A leucine, set between an arginine and a glycine at the end of a strand, marks our site on a cadherin domain of human Cadherin-23. Around it lie glutamines, two tyrosines, a methionine and a second arginine. What does a 73-residue minibinder need to offer such a surface?

The target's sequence is: QQQYSRLGLRETAGIGTSVIVVQATDRDSGDGGLVNYRILSGAEGKFEIDESTGLIITVNYLDYETKTSYMMNVSATDQAPPFNQGFCSVYITLLNELDEAVQF

The binder starts as: GTLYINLLYTSDYDDDNEAILEVFQEAERIYLDLLEKGISALSKDDDGDFYVSVEKLSKGSRTYRVNMRFEQQ

Predicted structure:
Amino acid sequence: QQQYSRLGLRETAGIGTSVIVVQATDRDSGDGGLVNYRILSGAEGKFEIDESTGLIITVNYLDYETKTSYMMNVSATDQAPPFNQGFCSVYITLLNELDEAVQF
Amino acid sequence: GTLYINLLYTSDYDDDNEAILEVFQEAERIYLDLLEKGISALSKDDDGDFYVSVEKLSKGSRTYRVNMRFEQQ
């Protein structure tokens, strides 16, 4: 079972920025078909996950001075009985915008 | 271009949660060191993303396979 991290996500990332894709594999059954992904905790209102693809995107502005990293718990639920679940962690660190980024 | 860094990391922790956090923190240290050195593939420019995946080498092992991938546009 893999755990995931995206390092150096810019705090200036706009809403809708792709962060990382997580992928669950159903280990207890053969080809288990479709899964639904859900962030259970840790998003702090900043991230959402596409329930079908596992793509995590930003849904709010980020601020390094407020919070420098996030640890999210993500579940993947099999769409067929008995609806087995898998879990993984996603660790995100932000990149501080320290330099004087000149906008010309 | 894509830069891959693959390594094995053996944790001193028996608890998987503590070990995984330790491995993520080590990956972050590697990332920050590369960024500080100004390696062009990992510059502070907007066109790079750094991803890490971590998997226990085998059941019961304290050794983890760490795959780091830096993607440039």

Every structure and effect described here comes from a computed assessment of the interface, not from measurement. The starting design has no reliably predicted position on the target.

## V52L

We begin with V52, on the binder's second strand, which has no established contacts. What does one more carbon do, as V52L?

The variant is expected to be a weaker binder than the start. It finds no definite position either, so there are no contacts to explain the decline.

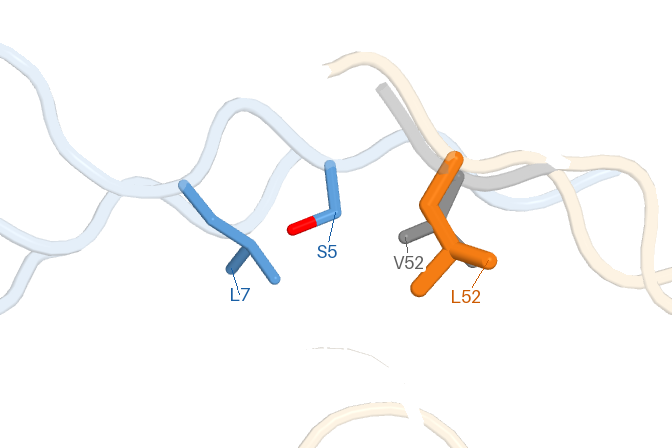
V52L is shown with the old side chain in gray, the new one in orange and target residues S5 and L7 in blue. Throughout, dashed lines are the polar contacts of just the one model drawn; a bond that most other predictions lack is treated as absent in the text.

## F24I

F24, on the binder's first helix, also has no known partner. What if F24I trades its ring for a branched aliphatic side chain?

We expect a weaker binder again. With neither design reliably placed, the cause stays open, and F24 is kept.

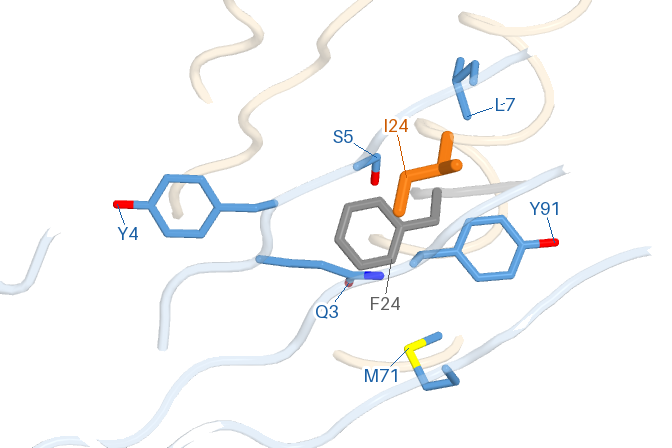
F24I is shown with target Q3, Y4, S5, L7, M71 and Y91.

## Y51W and E55M

On the still unplaced second strand, Y51W enlarges a ring and E55M removes a charge. Does a more hydrophobic strand help?

No, the pair is expected to make a weaker binder. Its position remains uncertain, and we cannot tell which change is responsible.

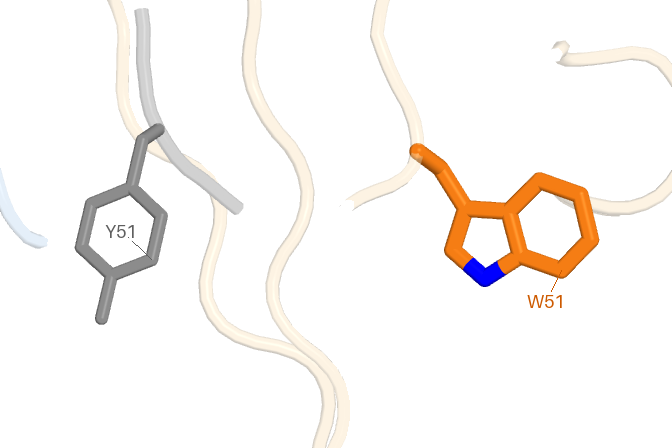
Y51W is shown with the old binder laid onto the new pose and no target residue near enough to draw.

## F50A and E55T

Now F50A cuts a ring down to a methyl group, and E55T shortens and neutralizes a side chain. Neither old residue has a defined contact. What comes of making the strand less bulky?

This variant is expected to be a far stronger binder, and it becomes the best design so far, with both changes carried forward. The binder now has a definite position. Its A50 rests against target L7 and shares a backbone hydrogen bond with it, while its T55 just grazes target Q1 and Q2. Removing the ring may let the two strands come close enough to pair, though threonine also favors strands, and neither change is tested alone.

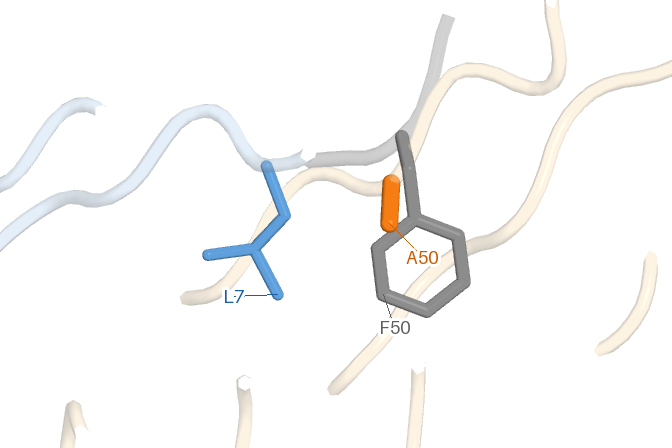
F50A is shown beside target L7.

## L21Y and Y31G

On the binder's helix, L21 lies against target M71 and Y91, and Y31 against target L7 and G8. What happens when L21Y adds a ring and Y31G removes one?

A far weaker binder is expected, one that can no longer be placed with confidence. The new tyrosine may crowd its neighbors, or the glycine may uncover target L7 and loosen the helix.

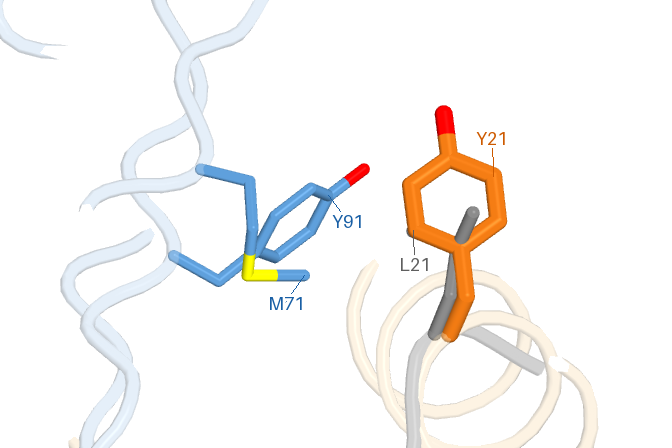
L21Y is shown with target M71 and Y91.

## Y31A and D47Q

Y31A trims the same ring over target L7 and G8, while D47Q neutralizes a binder loop residue that forms a salt bridge with target R10. Can the interface spare these contacts?

Apparently not both, since the variant is expected to be a much weaker binder. It has no dependable position. Alanine suits a helix, so the missing ring is a likelier problem than a loosened backbone, but D47Q may contribute.

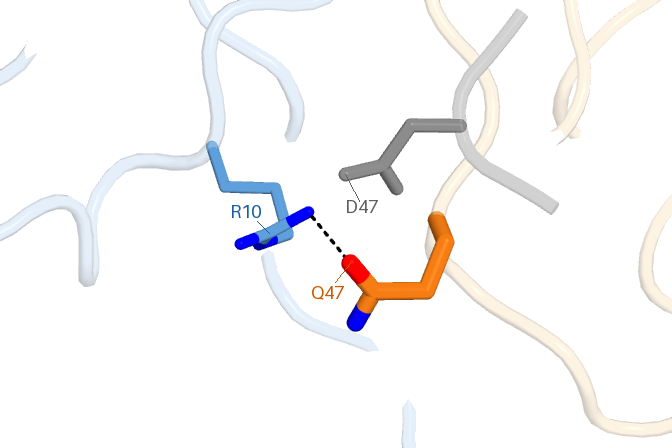
D47Q is shown beside target R10.

## S53Y

The binder's S53 sits on the paired strand and touches target Q2. How does a much larger side chain fare, as S53Y?

It is expected to give a stronger binder, and S53Y joins the best design so far. Y53 keeps the contact with target Q2 and also reaches target Y4. The broader packing of an aromatic ring probably outweighs the hydrogen bond lost between binder Y51 and target R6.

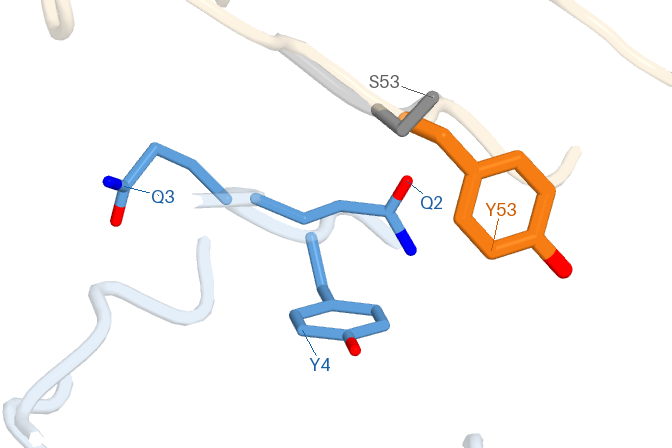
S53Y is shown with target Q2, Q3 and Y4.

## D49Y

The binder's D49 forms a salt bridge with target R6. What follows when D49Y exchanges that charge for a ring?

A stronger binder is expected, and this change is carried forward too. Y49 lies against target R6 and G8. Arginine has a long hydrocarbon stem and a flat charged head, so a ring can cover it well, perhaps gaining more than an ion pair that competes with water.

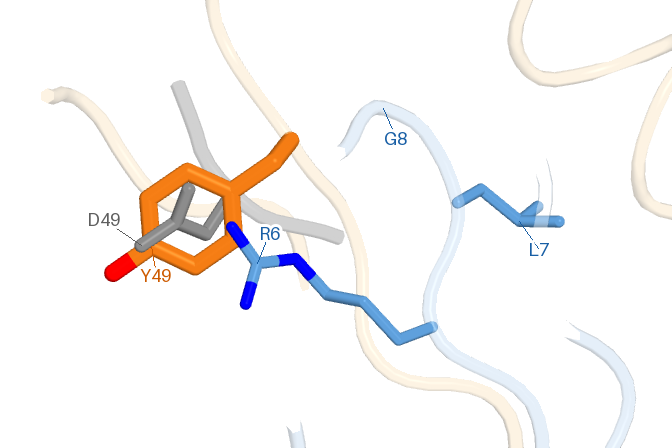
D49Y is shown with target R6, L7 and G8.

## A50I

The binder's A50 touches target L7 and hydrogen-bonds to its backbone. Would A50I give that leucine a better hydrophobic partner?

The variant is expected to be a far weaker binder. No clear arrangement survives, which suggests that there is too little room for a branched side chain where the backbones meet. That also fits the unplaced starting design, with its phenylalanine here.

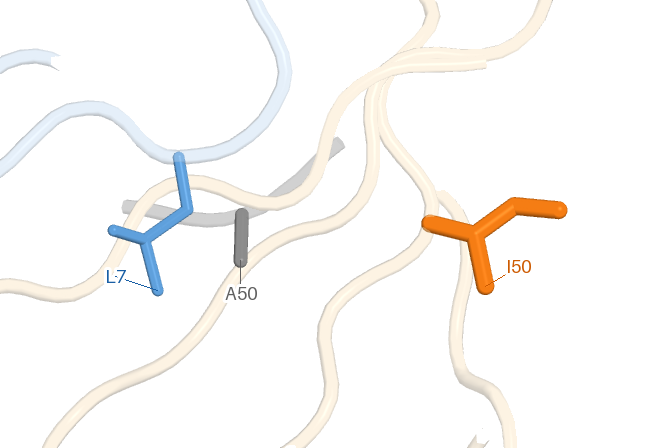
A50I is shown near target L7, with the variant laid onto the earlier design's pose.

## D47Y

In the binder's loop, D47 touches target R10 and pairs with its charge. What does tyrosine do beside this arginine, as D47Y?

Binding is expected to stay about the same, so the change is not kept. Y47 touches target R10, L95 and E97, while binder L21 gains contact with target Y91 and binder Q73 with target R10. The extra packing may merely repay the lost salt bridge.

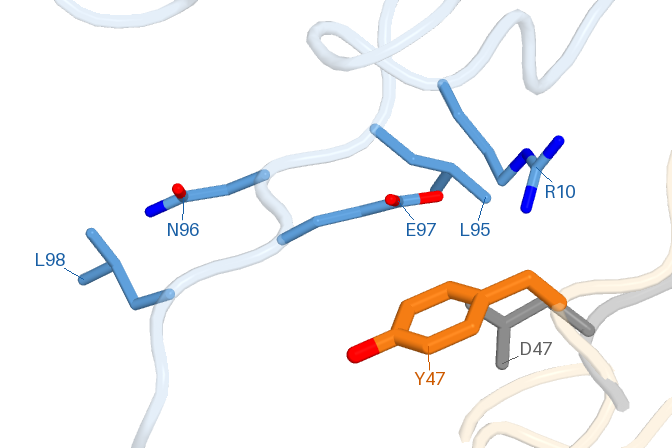
D47Y is shown with target R10, L95, N96, E97 and L98.

## D47M

And if D47M replaces the same salt bridge to target R10 with a flexible, nonpolar side chain?

We expect neither a stronger nor a weaker binder, and D47 stays. M47 settles against target R10 and L95, suggesting that charge pairing and packing serve this loop about equally.

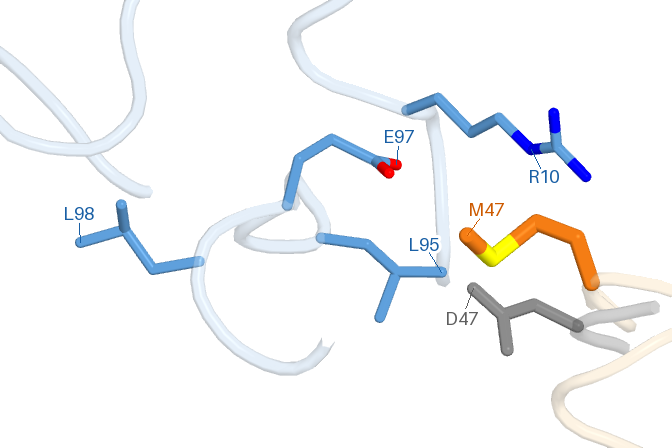
D47M is shown with target R10, L95, E97 and L98.

## A50S and Y53F

A50S adds a hydroxyl where the binder pairs with target L7, and Y53F removes one from the ring touching target Q2 and Y4. How much can two hydroxyls matter?

A great deal, for the result is expected to be a far weaker binder. The binder shifts, and neither new residue holds a lasting contact. Its own Y4 now meets target R6 and its I5 pairs with target L7, while its D47 loses target R10 and its Y49 loses target R6. A polar serine may sit poorly against leucine, but we cannot separate that from Y53F.

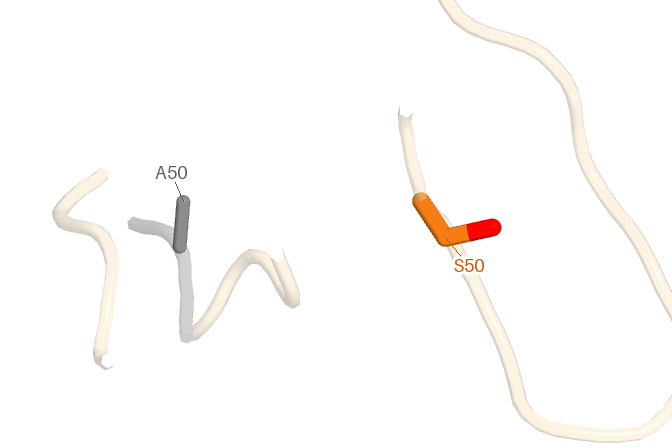
A50S is shown with the old binder laid onto the new pose and no target residue within drawing range.

## D47Y and Y49D

Binder D47 forms its salt bridge with target R10, and binder Y49 covers target R6 and G8. What if they swap, through D47Y and Y49D?

The swap is expected to yield a weaker binder. D49 restores the salt bridge to target R6, and binder Y51 regains its hydrogen bond there, but Y47 finds no consistent partner. Since D47Y alone makes little difference, losing the ring at position 49 is the likely cost.

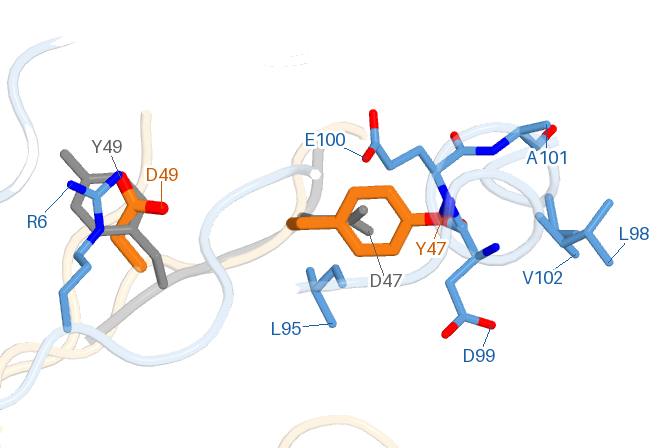
Y49D and D47Y are shown with target R6, L95 and the stretch from L98 to V102.

## E28Q and D47Y

The binder's helix residue E28 hydrogen-bonds to target Y91 and touches target T93. What do we get when E28Q neutralizes it and D47Y removes the salt bridge to target R10?

We get a binder of about equal expected strength, and neither change is kept. Q28 touches target T93 and moves its hydrogen bond there, while Y47 makes no persistent contact. A polar side chain seems to serve at position 28 with or without a charge.

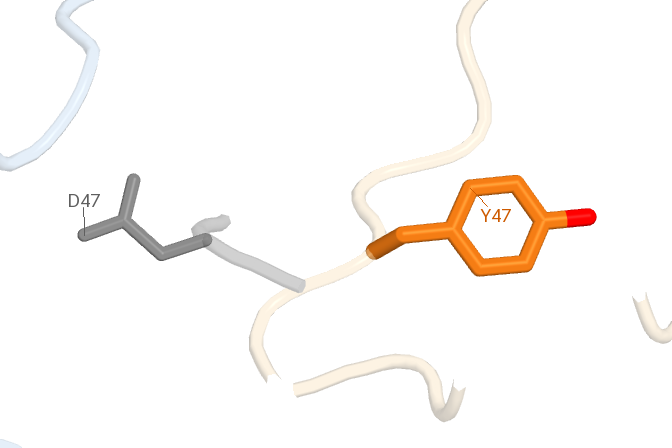
D47Y is shown with the old binder laid onto the new pose and no target residue close enough to appear.

## D46S

The binder's loop residue D46 has no regular partner on the target. Does removing its charge with D46S matter anyway?

Expected binding is essentially unchanged, and D46 stays. S46 does not engage the target either, which probably explains the indifference.

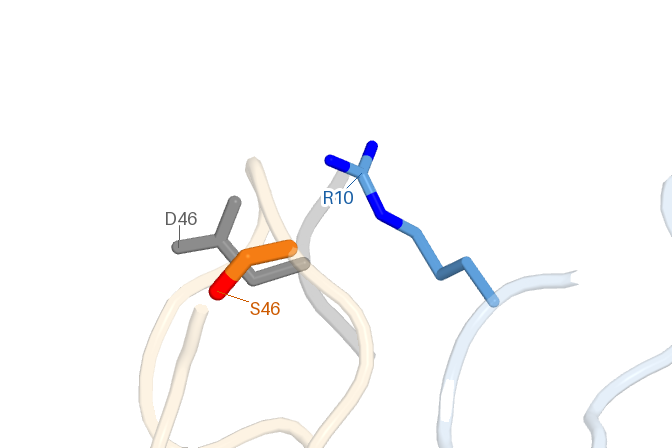
D46S is shown with target R10.

## V52Y

Binder V52 shares a backbone hydrogen bond with target S5 and nestles against target S5 and L7. Does this strand welcome another tyrosine, as V52Y?

Here a much weaker binder is expected, with no trustworthy position on the target. Side chains alternate sides along a strand, so position 52 faces the same way as 50, opposite 49 and 53. That face probably lacks room for a ring.

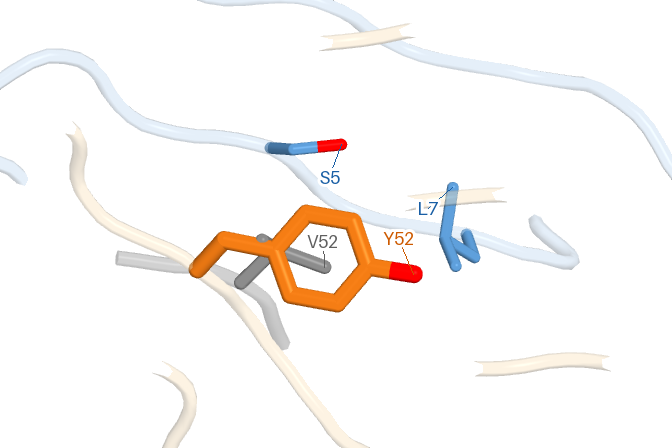
V52Y is shown with target S5 and L7.

## L35R and V52H

L35R puts a charge on a binder helix residue that only brushes target L95. V52H brings a smaller, polar ring to the valine's place against target S5 and L7. How does this pair fare?

It too is expected to be a far weaker binder, and its placement becomes uncertain. L35R may share the blame, but leucine, tyrosine and histidine at position 52 all accompany declines, consistent with a space sized for valine.

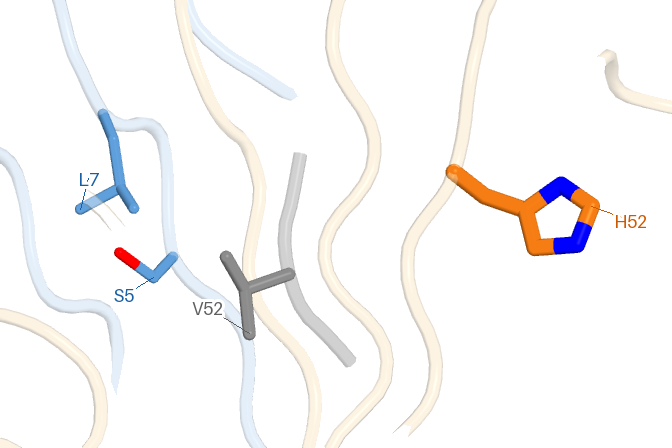
V52H is shown near target S5 and L7, with the variant laid onto the earlier design's pose.

## G48V

G48 begins the binder's second strand, in glancing contact with target L95. What does a side chain add, as G48V?

The variant is expected to bind about as well, and glycine stays. V48 still only skims target L95, so its added bulk probably buries little.

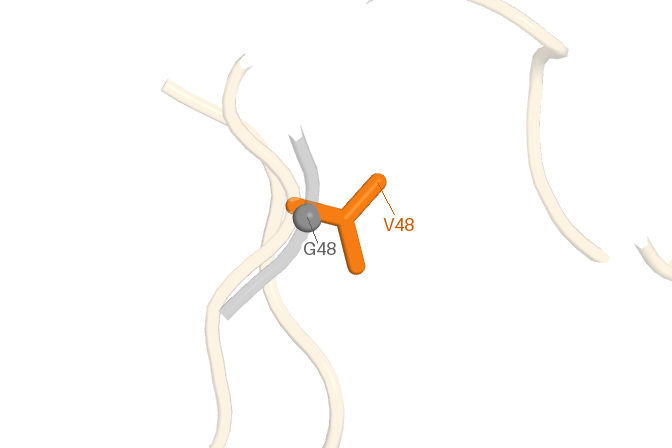
G48V is shown with no target residue near enough to draw.

## What this target wants

The best design overall carries D49Y, F50A, S53Y and E55T. It has a confidently predicted interface and is expected to be a far stronger binder than the start.

Its sequence is: GTLYINLLYTSDYDDDNEAILEVFQEAERIYLDLLEKGISALSKDDDGYAYVYVTKLSKGSRTYRVNMRFEQQ

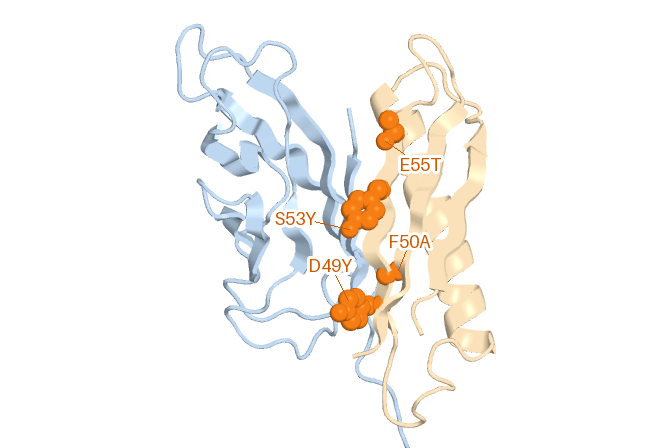
The whole final complex is shown with the target in pale blue, the binder in pale orange and the side chains that differ from the start as orange spheres.

The predictions favor a binder that pairs a strand with the target's own, through backbone hydrogen bonds from binder A50, V52 and V54 to target L7, S5 and Q3, respectively. One face of that strand calls for small nonpolar side chains, alanine at 50 and valine at 52. The other suits aromatic rings, with binder Y49 on target R6 and G8, binder Y51 on target R6 and I20, and binder Y53 on target Q2 and Y4.

The binder's helix completes the interface. Its I20 meets target Q3, its L21 meets target M71, its F24 spans target Q3, Y4, S5, M71 and Y91, and its Y31 covers target L7 and G8. Binder position 28 accepts glutamate or glutamine, and positions 46 to 48 tolerate the replacements tried without clear gain.

The predictions thus favor keeping the helix's rings and placing tyrosine rather than aspartate against target R6. Above all, they favor avoiding added bulk, and probably polarity, at binder positions 50 and 52, where the strand closes against the target's L7.